# Fitting a minibinder to a glyoxalase-like protein

The target is an Actinomycetes glyoxalase-like domain-containing protein: MVRGSRLDQVCVDVPASAFDGEVAFWSTLLDGWESRPGSRAEFHVVEPPPGLPVRLLLQRLDEERPASAHLDLACADVPATRARHEEFGAAFVAAFPGWTAMRDPAGGTYCLTTRAPATGGRRG

The starting minibinder has 68 residues: MRESIDEAERIGERVFAAHADPQDARLRFSAEIDALRERYPDLDDDAVNAIMAKQARRNFGLPGFDPD

Predicted structure:
């Protein structure tokens, strides 16, 4: 039984000059998804229709650099999940309140988070 | 006037720029914020977290987190 983590969101990290356009792009093309501002000005959320477990998060970067995306894994126990990932070749980068930045074996950044968007015992 | 938030901002800019390793920067920042809280016990946690996220993005390209 895989316990304690699941793919929760894809976060698109977007330079400030392109942010509004990127929000408009995904909001338009993800038919049936609900576009809304996030909890802070640098975030925008595109929520899936009911029954889909993964949302899209857009984050405005402070600096101009190419847009990229990373995965956020929602975890019940971030330290335990981190340790398990490290056994399989991930590297710890830094832990912040609510999210821990990791690097996968290929060098890509991903995050372990404490967001609990759904607590149901079943996944469809 | 939010002197405590301004001081936290200055701490963040200095600390995150001075460390090559993101975790060292984060731990040092937290230690300095703990000391700041002794002078400003009601320093807003959300403001501190936003400062931290901003500096992580700016100095290390690390993603943030929307708790909503």
């Amino acid at each position: 039984m895989v316990r304690g983590s699941r793919l929760d969101q894809v976060c698109v990290d977007v330079p400030a000059s392109a942010f509004d356009g990127e929000v408009a792009f995904w909001s338009t093309l993800l038919d049936g998804w609900e576009s809304r501002p996030g909890s802070r000005a640098e975030f925008h959320v595109v929520e899936p229709p009911p029954g889909l477990p993964v949302r899209l998060l857009l984050q405005r970067l402070d600096e101009e650099r190419p847009a990229s995306a990373h995965l956020d894994l929602a975890c019940a126990d971030v330290p335990a999940t981190r340790a398990r990932h490290e056994e399989f070749g991930a590297a710890f980068v830094a832990a912040f309140p609510g999210w821990t930045a990791m690097r996968d074996p290929a060098g890509g950044t991903y995050c372990l988070t404490t967001r609990a968007p759904a607590t149901g015992g079943r996944r469809g | 006037m939010r002197e405590s938030i301004d001081e936290a901002e200055r701490i963040g800019e200095r600390v995150f720029a001075a460390h090559a390793d993101p975790q060292d920067a984060r731990l040092r920042f937290s230690a300095e914020i703990d000391a700041l809280r002794e002078r400003y016990p009601d320093l807003d946690d959300d403001a501190v977290n936003a400062i931290m996220a901003k500096q992580a993005r700016r100095n290390f390209g690390l993603p943030g987190f929307d708790p909503d």

The site spans target strands and neighbouring loops. The binder's second and third helices cover target Phe92 to Pro97, while its terminal loop reaches toward target His70 and Ser39. All structures and outcomes here are computed predictions, not laboratory measurements.

Each variant mutates the template, the best binder so far, and replaces it only if predicted affinity increases.

## The terminal loop and second helix

Problem: What does changing proline 63 to isoleucine do?

Solution: Predicted affinity holds steady. The side chain stays against target His70 but trades target Thr109 and Cys111 for Asp13 and Gln59, apparently an even exchange.

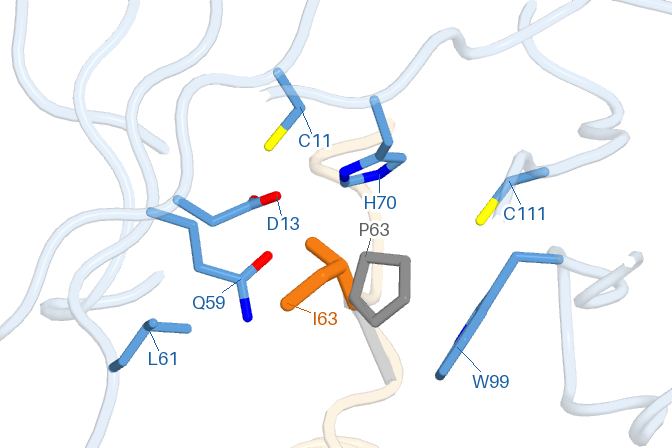
Proline 63 to isoleucine, with the old side chain gray, the new one orange, and target residues including Asp13, Gln59 and His70 blue. These views use one predicted model apiece and draw its polar contacts as dashes; the discussion ignores those that don't recur across predictions.

Problem: How does glutamine 23 to glutamate fare with phenylalanine 65 to histidine?

Solution: There is little change in predicted affinity. Binder Glu23 keeps glutamine's contacts. Binder His65 retains only target Trp99 from phenylalanine's partners, but a backbone hydrogen bond to target Arg40 may compensate.

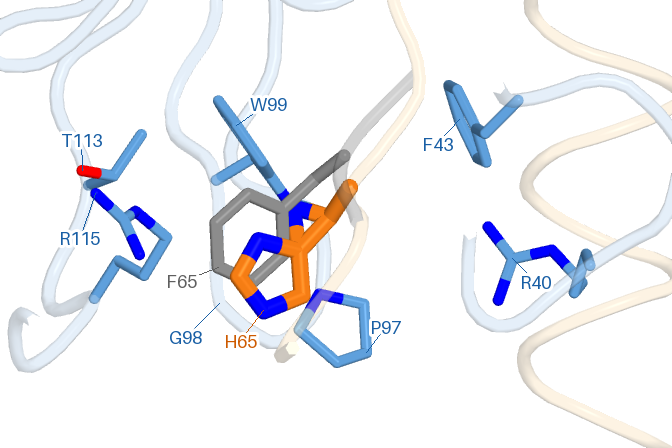
Phenylalanine 65 to histidine, near target Arg40 and Trp99.

Problem: What about glutamine 23 to asparagine with arginine 26 to glutamine?

Solution: Predicted affinity stays level. Both replacements still hydrogen-bond to the backbone of target Ala95, suggesting that several polar side chains can serve here.

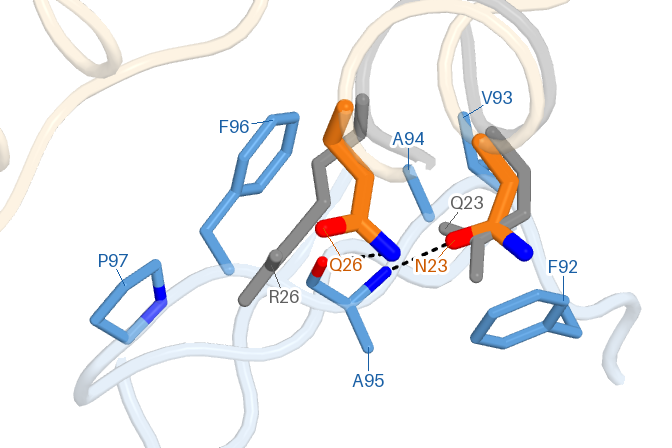
Glutamine 23 to asparagine and arginine 26 to glutamine, beside target Phe92 through Pro97.

## Around the hydrophobic strand

Problem: What follows from proline 22 to leucine plus arginine 57 to tyrosine?

Solution: Predicted affinity decreases sharply. In the template, binder Pro22 touches target Val93, and binder Arg57 forms salt bridges with target Glu42 and Asp62. Tyrosine lacks that charge, but the variant cannot be placed reliably, and neither mutation can be singled out.

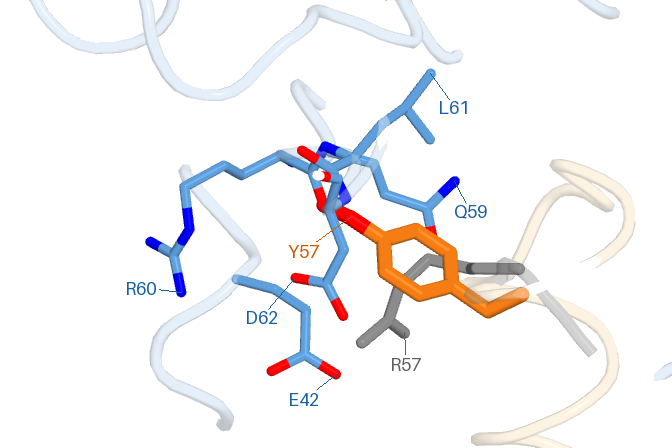
Arginine 57 to tyrosine, with target Glu42 and Asp62.

Problem: How does glutamine 23 to lysine compare?

Solution: It decreases predicted affinity. Lysine still lies against target Phe92 and Ala94 but loses the hydrogen bond to target Ala95, the likely cost, since glutamate and asparagine both keep it.

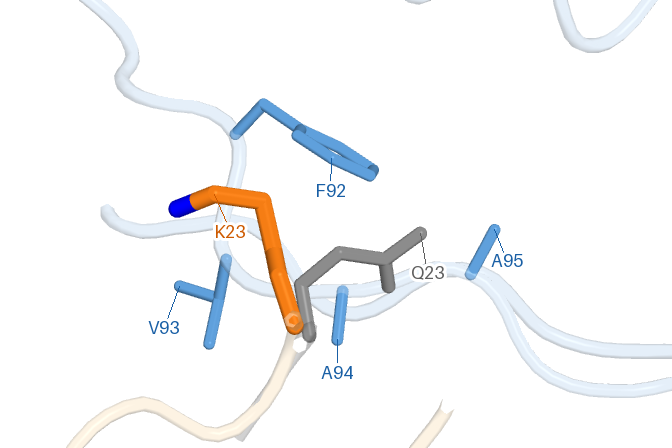
Glutamine 23 to lysine, beside target Phe92, Ala94 and Ala95.

Problem: What happens with proline 22 to phenylalanine and leucine 62 to isoleucine?

Solution: A large decrease in predicted affinity follows, with no dependable binding arrangement. Both original residues touch target Val93, and binder Leu62 also meets target Phe96 and Ala101. Either added bulk or altered branching might spoil this hydrophobic fit.

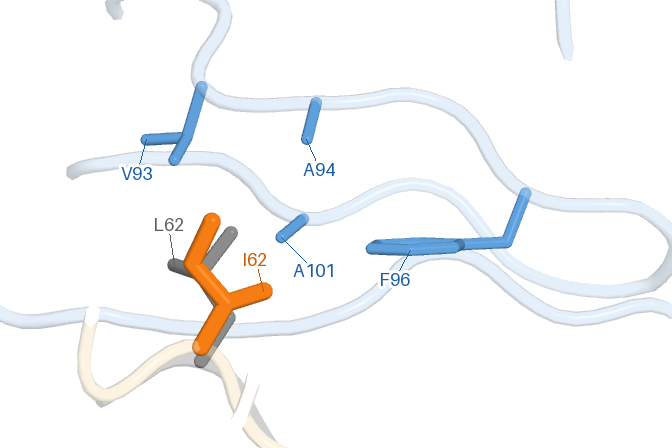
Leucine 62 to isoleucine, with target Val93, Phe96 and Ala101.

## The tail and third helix

Problem: What does reversing a charge, aspartate 66 to lysine, do?

Solution: Predicted affinity increases, and this variant becomes the template. Aspartate hydrogen-bonds to target Ser39, whereas lysine reaches the target's strands, forming a salt bridge with Asp72, hydrogen-bonding to His70 and touching Cys111. Its length and positive tip probably suit this acidic spot.

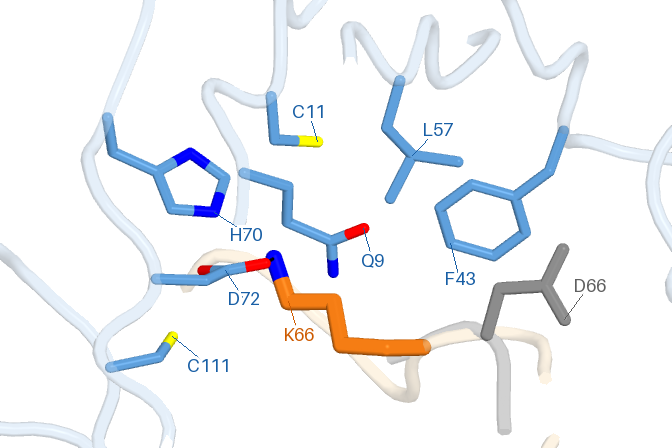
Aspartate 66 to lysine, near target His70, Asp72 and Cys111.

Problem: How do lysine 54 to methionine and aspartate 68 to proline fare?

Solution: Together they decrease predicted affinity. Methionine only grazes target Asp62, where lysine rests, and proline loses a backbone hydrogen bond to target Arg55. Either loss could matter.

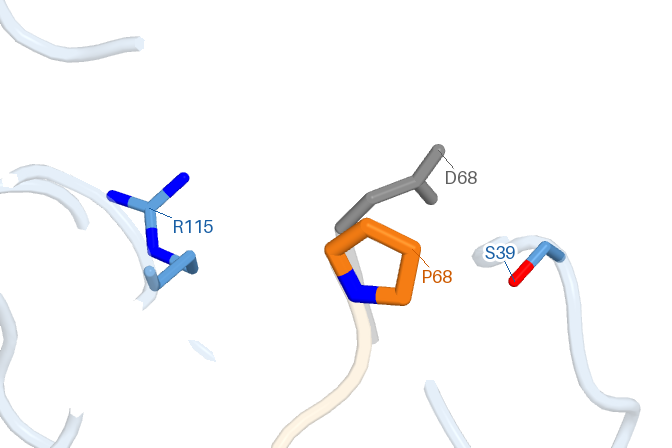
Aspartate 68 to proline, near target Ser39 and Arg115.

Problem: What comes of arginine 58 to histidine with phenylalanine 65 to isoleucine?

Solution: Predicted affinity increases, so both mutations are carried forward. Histidine gives up a salt bridge with target Asp62, while isoleucine keeps contact with target Arg40 but leaves target Trp99. These contacts do not explain the gain.

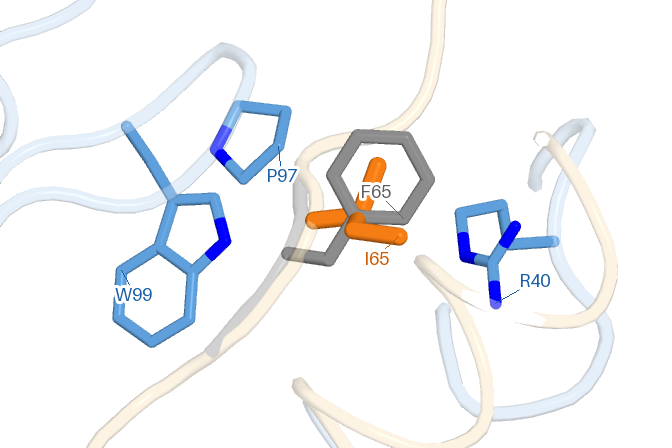
Phenylalanine 65 to isoleucine, near target Arg40 and Trp99.

Problem: On this template, what do glutamine 23 to glutamate and proline 63 to isoleucine do?

Solution: The pair decreases predicted affinity. Glutamate preserves the old contacts, while isoleucine leaves target Gln59, Thr109 and Cys111 for Asp13 and Leu61. The binder's tail also loses its backbone hydrogen bonds to target Arg55, so a loop rearrangement may be responsible.

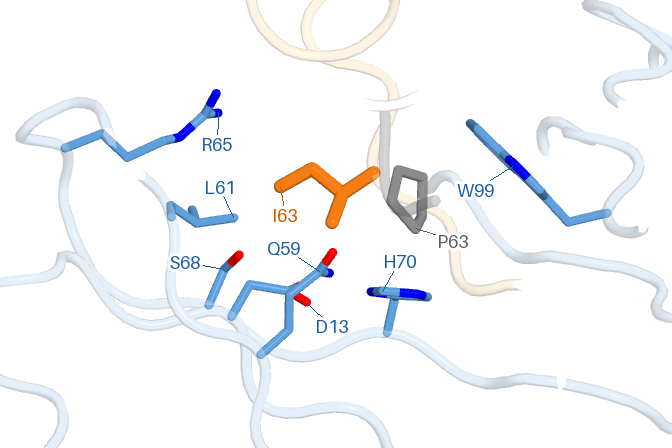
Proline 63 to isoleucine, among target Asp13, Leu61 and His70.

## The target's charged loops

Problem: What is the effect of arginine 57 to aspartate?

Solution: Predicted affinity decreases steeply. A salt bridge with target Asp62 gives way to neighbouring negative charges, and binder Leu62 loses touch with target Trp99 and Ala101. Repulsion and lost packing probably outweigh aspartate's new salt bridge with target Arg65.

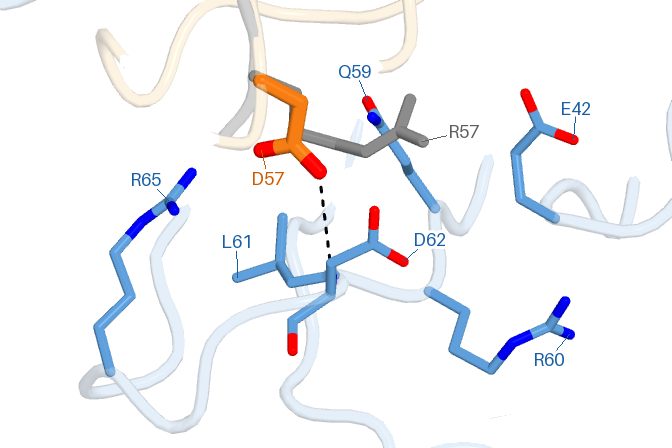
Arginine 57 to aspartate, near target Leu61, Asp62 and Arg65.

Problem: And isoleucine 65 to arginine?

Solution: Predicted affinity is essentially unchanged. Like isoleucine, arginine touches target Arg40, and it adds a salt bridge with target Glu42. Repulsion from target Arg40 and the tail's lost bonds to target Arg55 may cancel the benefit.

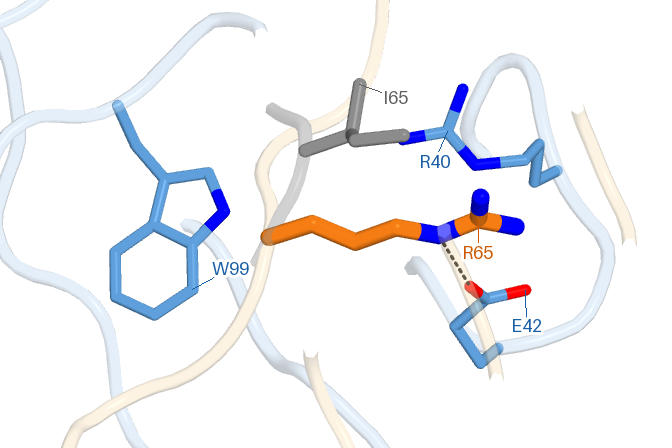
Isoleucine 65 to arginine, near target Arg40, Glu42 and Trp99.

Problem: What if proline 63 to isoleucine accompanies isoleucine 65 to arginine?

Solution: Predicted affinity increases, and both enter the template. Binder Ile63 exchanges proline's contacts for packing against target Asp13 and Leu61 and a backbone hydrogen bond to target His70. Binder Arg65, Asp46 and Arg57 gain salt bridges with target Glu42, Arg40 and Glu63, respectively. Neither mutation helps in earlier variants, so they appear to depend on each other.

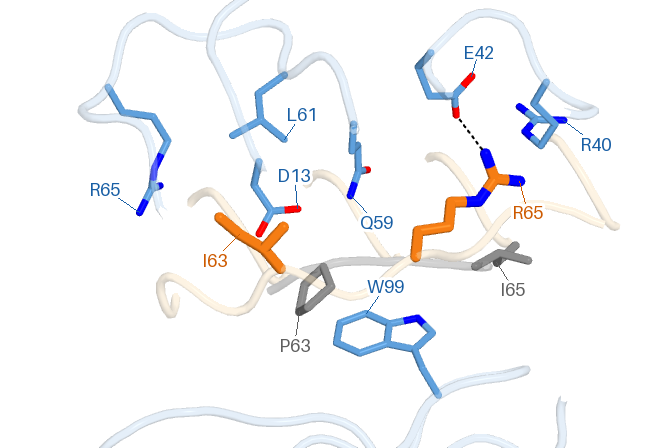
Proline 63 to isoleucine and isoleucine 65 to arginine, with target Asp13, Arg40, Glu42 and Leu61.

## Polar contacts across the site

Problem: What does glutamine 23 to glutamate do alone?

Solution: It leaves predicted affinity about the same. Contacts with target Phe92, Ala94 and Ala95 persist, suggesting that a negative charge is tolerated here.

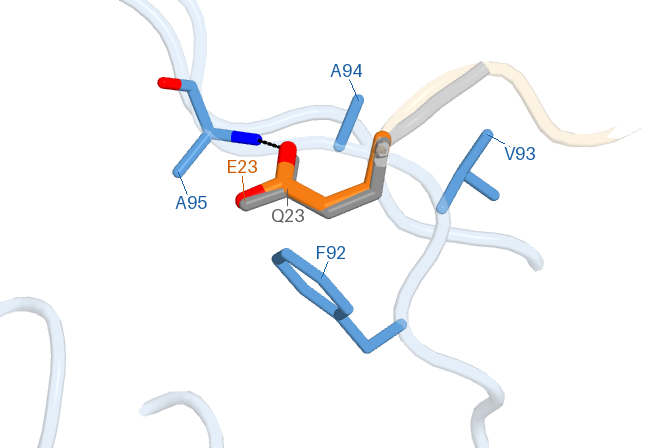
Glutamine 23 to glutamate, beside target Phe92, Ala94 and Ala95.

Problem: What happens on reverting lysine 66 to aspartate?

Solution: Predicted affinity decreases. Aspartate contacts target Arg40 and Gly98, abandoning lysine's bonds to target His70 and Asp72 and its surrounding packing. This supports the case for a long, positive side chain.

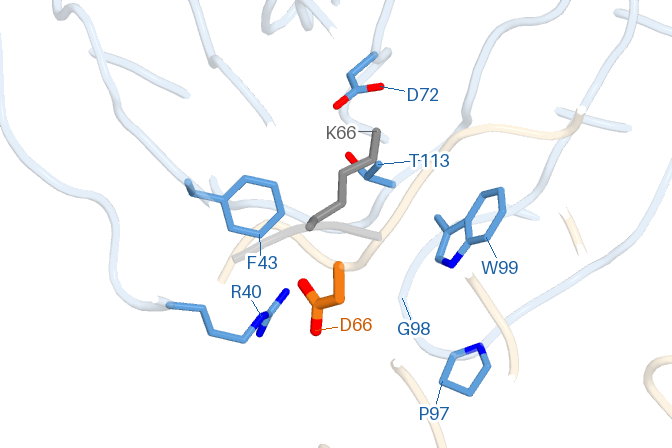
Lysine 66 to aspartate, with target Arg40, Asp72 and Gly98.

Problem: How does arginine 26 to glutamine fare with arginine 57 to lysine?

Solution: Predicted affinity decreases greatly, and the binder's placement becomes uncertain. In the template, binder Arg26 hydrogen-bonds to target Ala95, while binder Arg57 lies against target Leu61 and pairs with target Glu63. Glutamine 26 is tolerated in an earlier variant, so suspicion falls on lysine despite its conserved charge, though it is never tested alone.

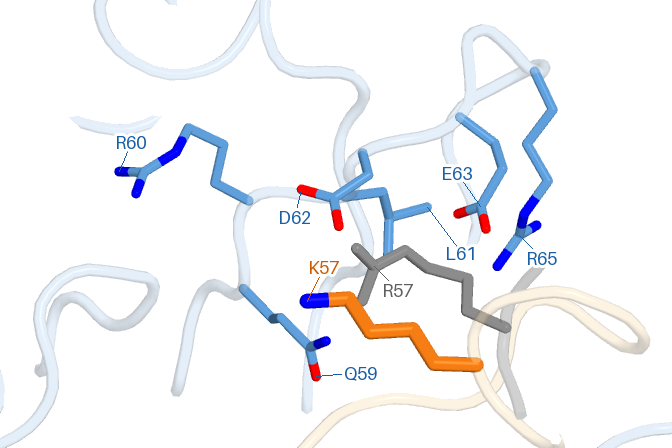
Arginine 57 to lysine, with target Leu61, Asp62 and Glu63.

## The whole interface

The best design carries histidine 58, isoleucine 63, arginine 65 and lysine 66. Its interface is modelled with confidence, and its predicted affinity is far above the starting design's.

Its sequence is: MRESIDEAERIGERVFAAHADPQDARLRFSAEIDALRERYPDLDDDAVNAIMAKQARHNFGLIGRKPD

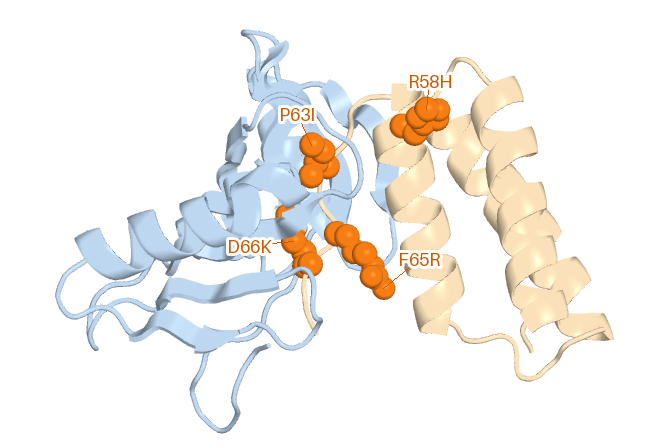
The final complex, with the target pale blue, the binder pale orange and side chains that differ from the start as orange spheres.

The predictions favor lysine at binder position 66, reaching target His70 and Asp72, and arginine at 57, facing target Asp62 and Glu63. They favor binder Ile63 and Arg65 as a pair, one against target Leu61 and the other bridging to target Glu42. The separate contribution of binder His58 is unknown.

Along the target's hydrophobic strand, they favor keeping binder Pro22 and Leu62, although these are only mutated in combinations. Binder positions 23 and 26 suit polar side chains that hydrogen-bond to the backbone of target Ala95. The changes to avoid in the binder are lysine at 23, aspartate at 66, methionine 54 with proline 68, and replacing Arg57, particularly with aspartate.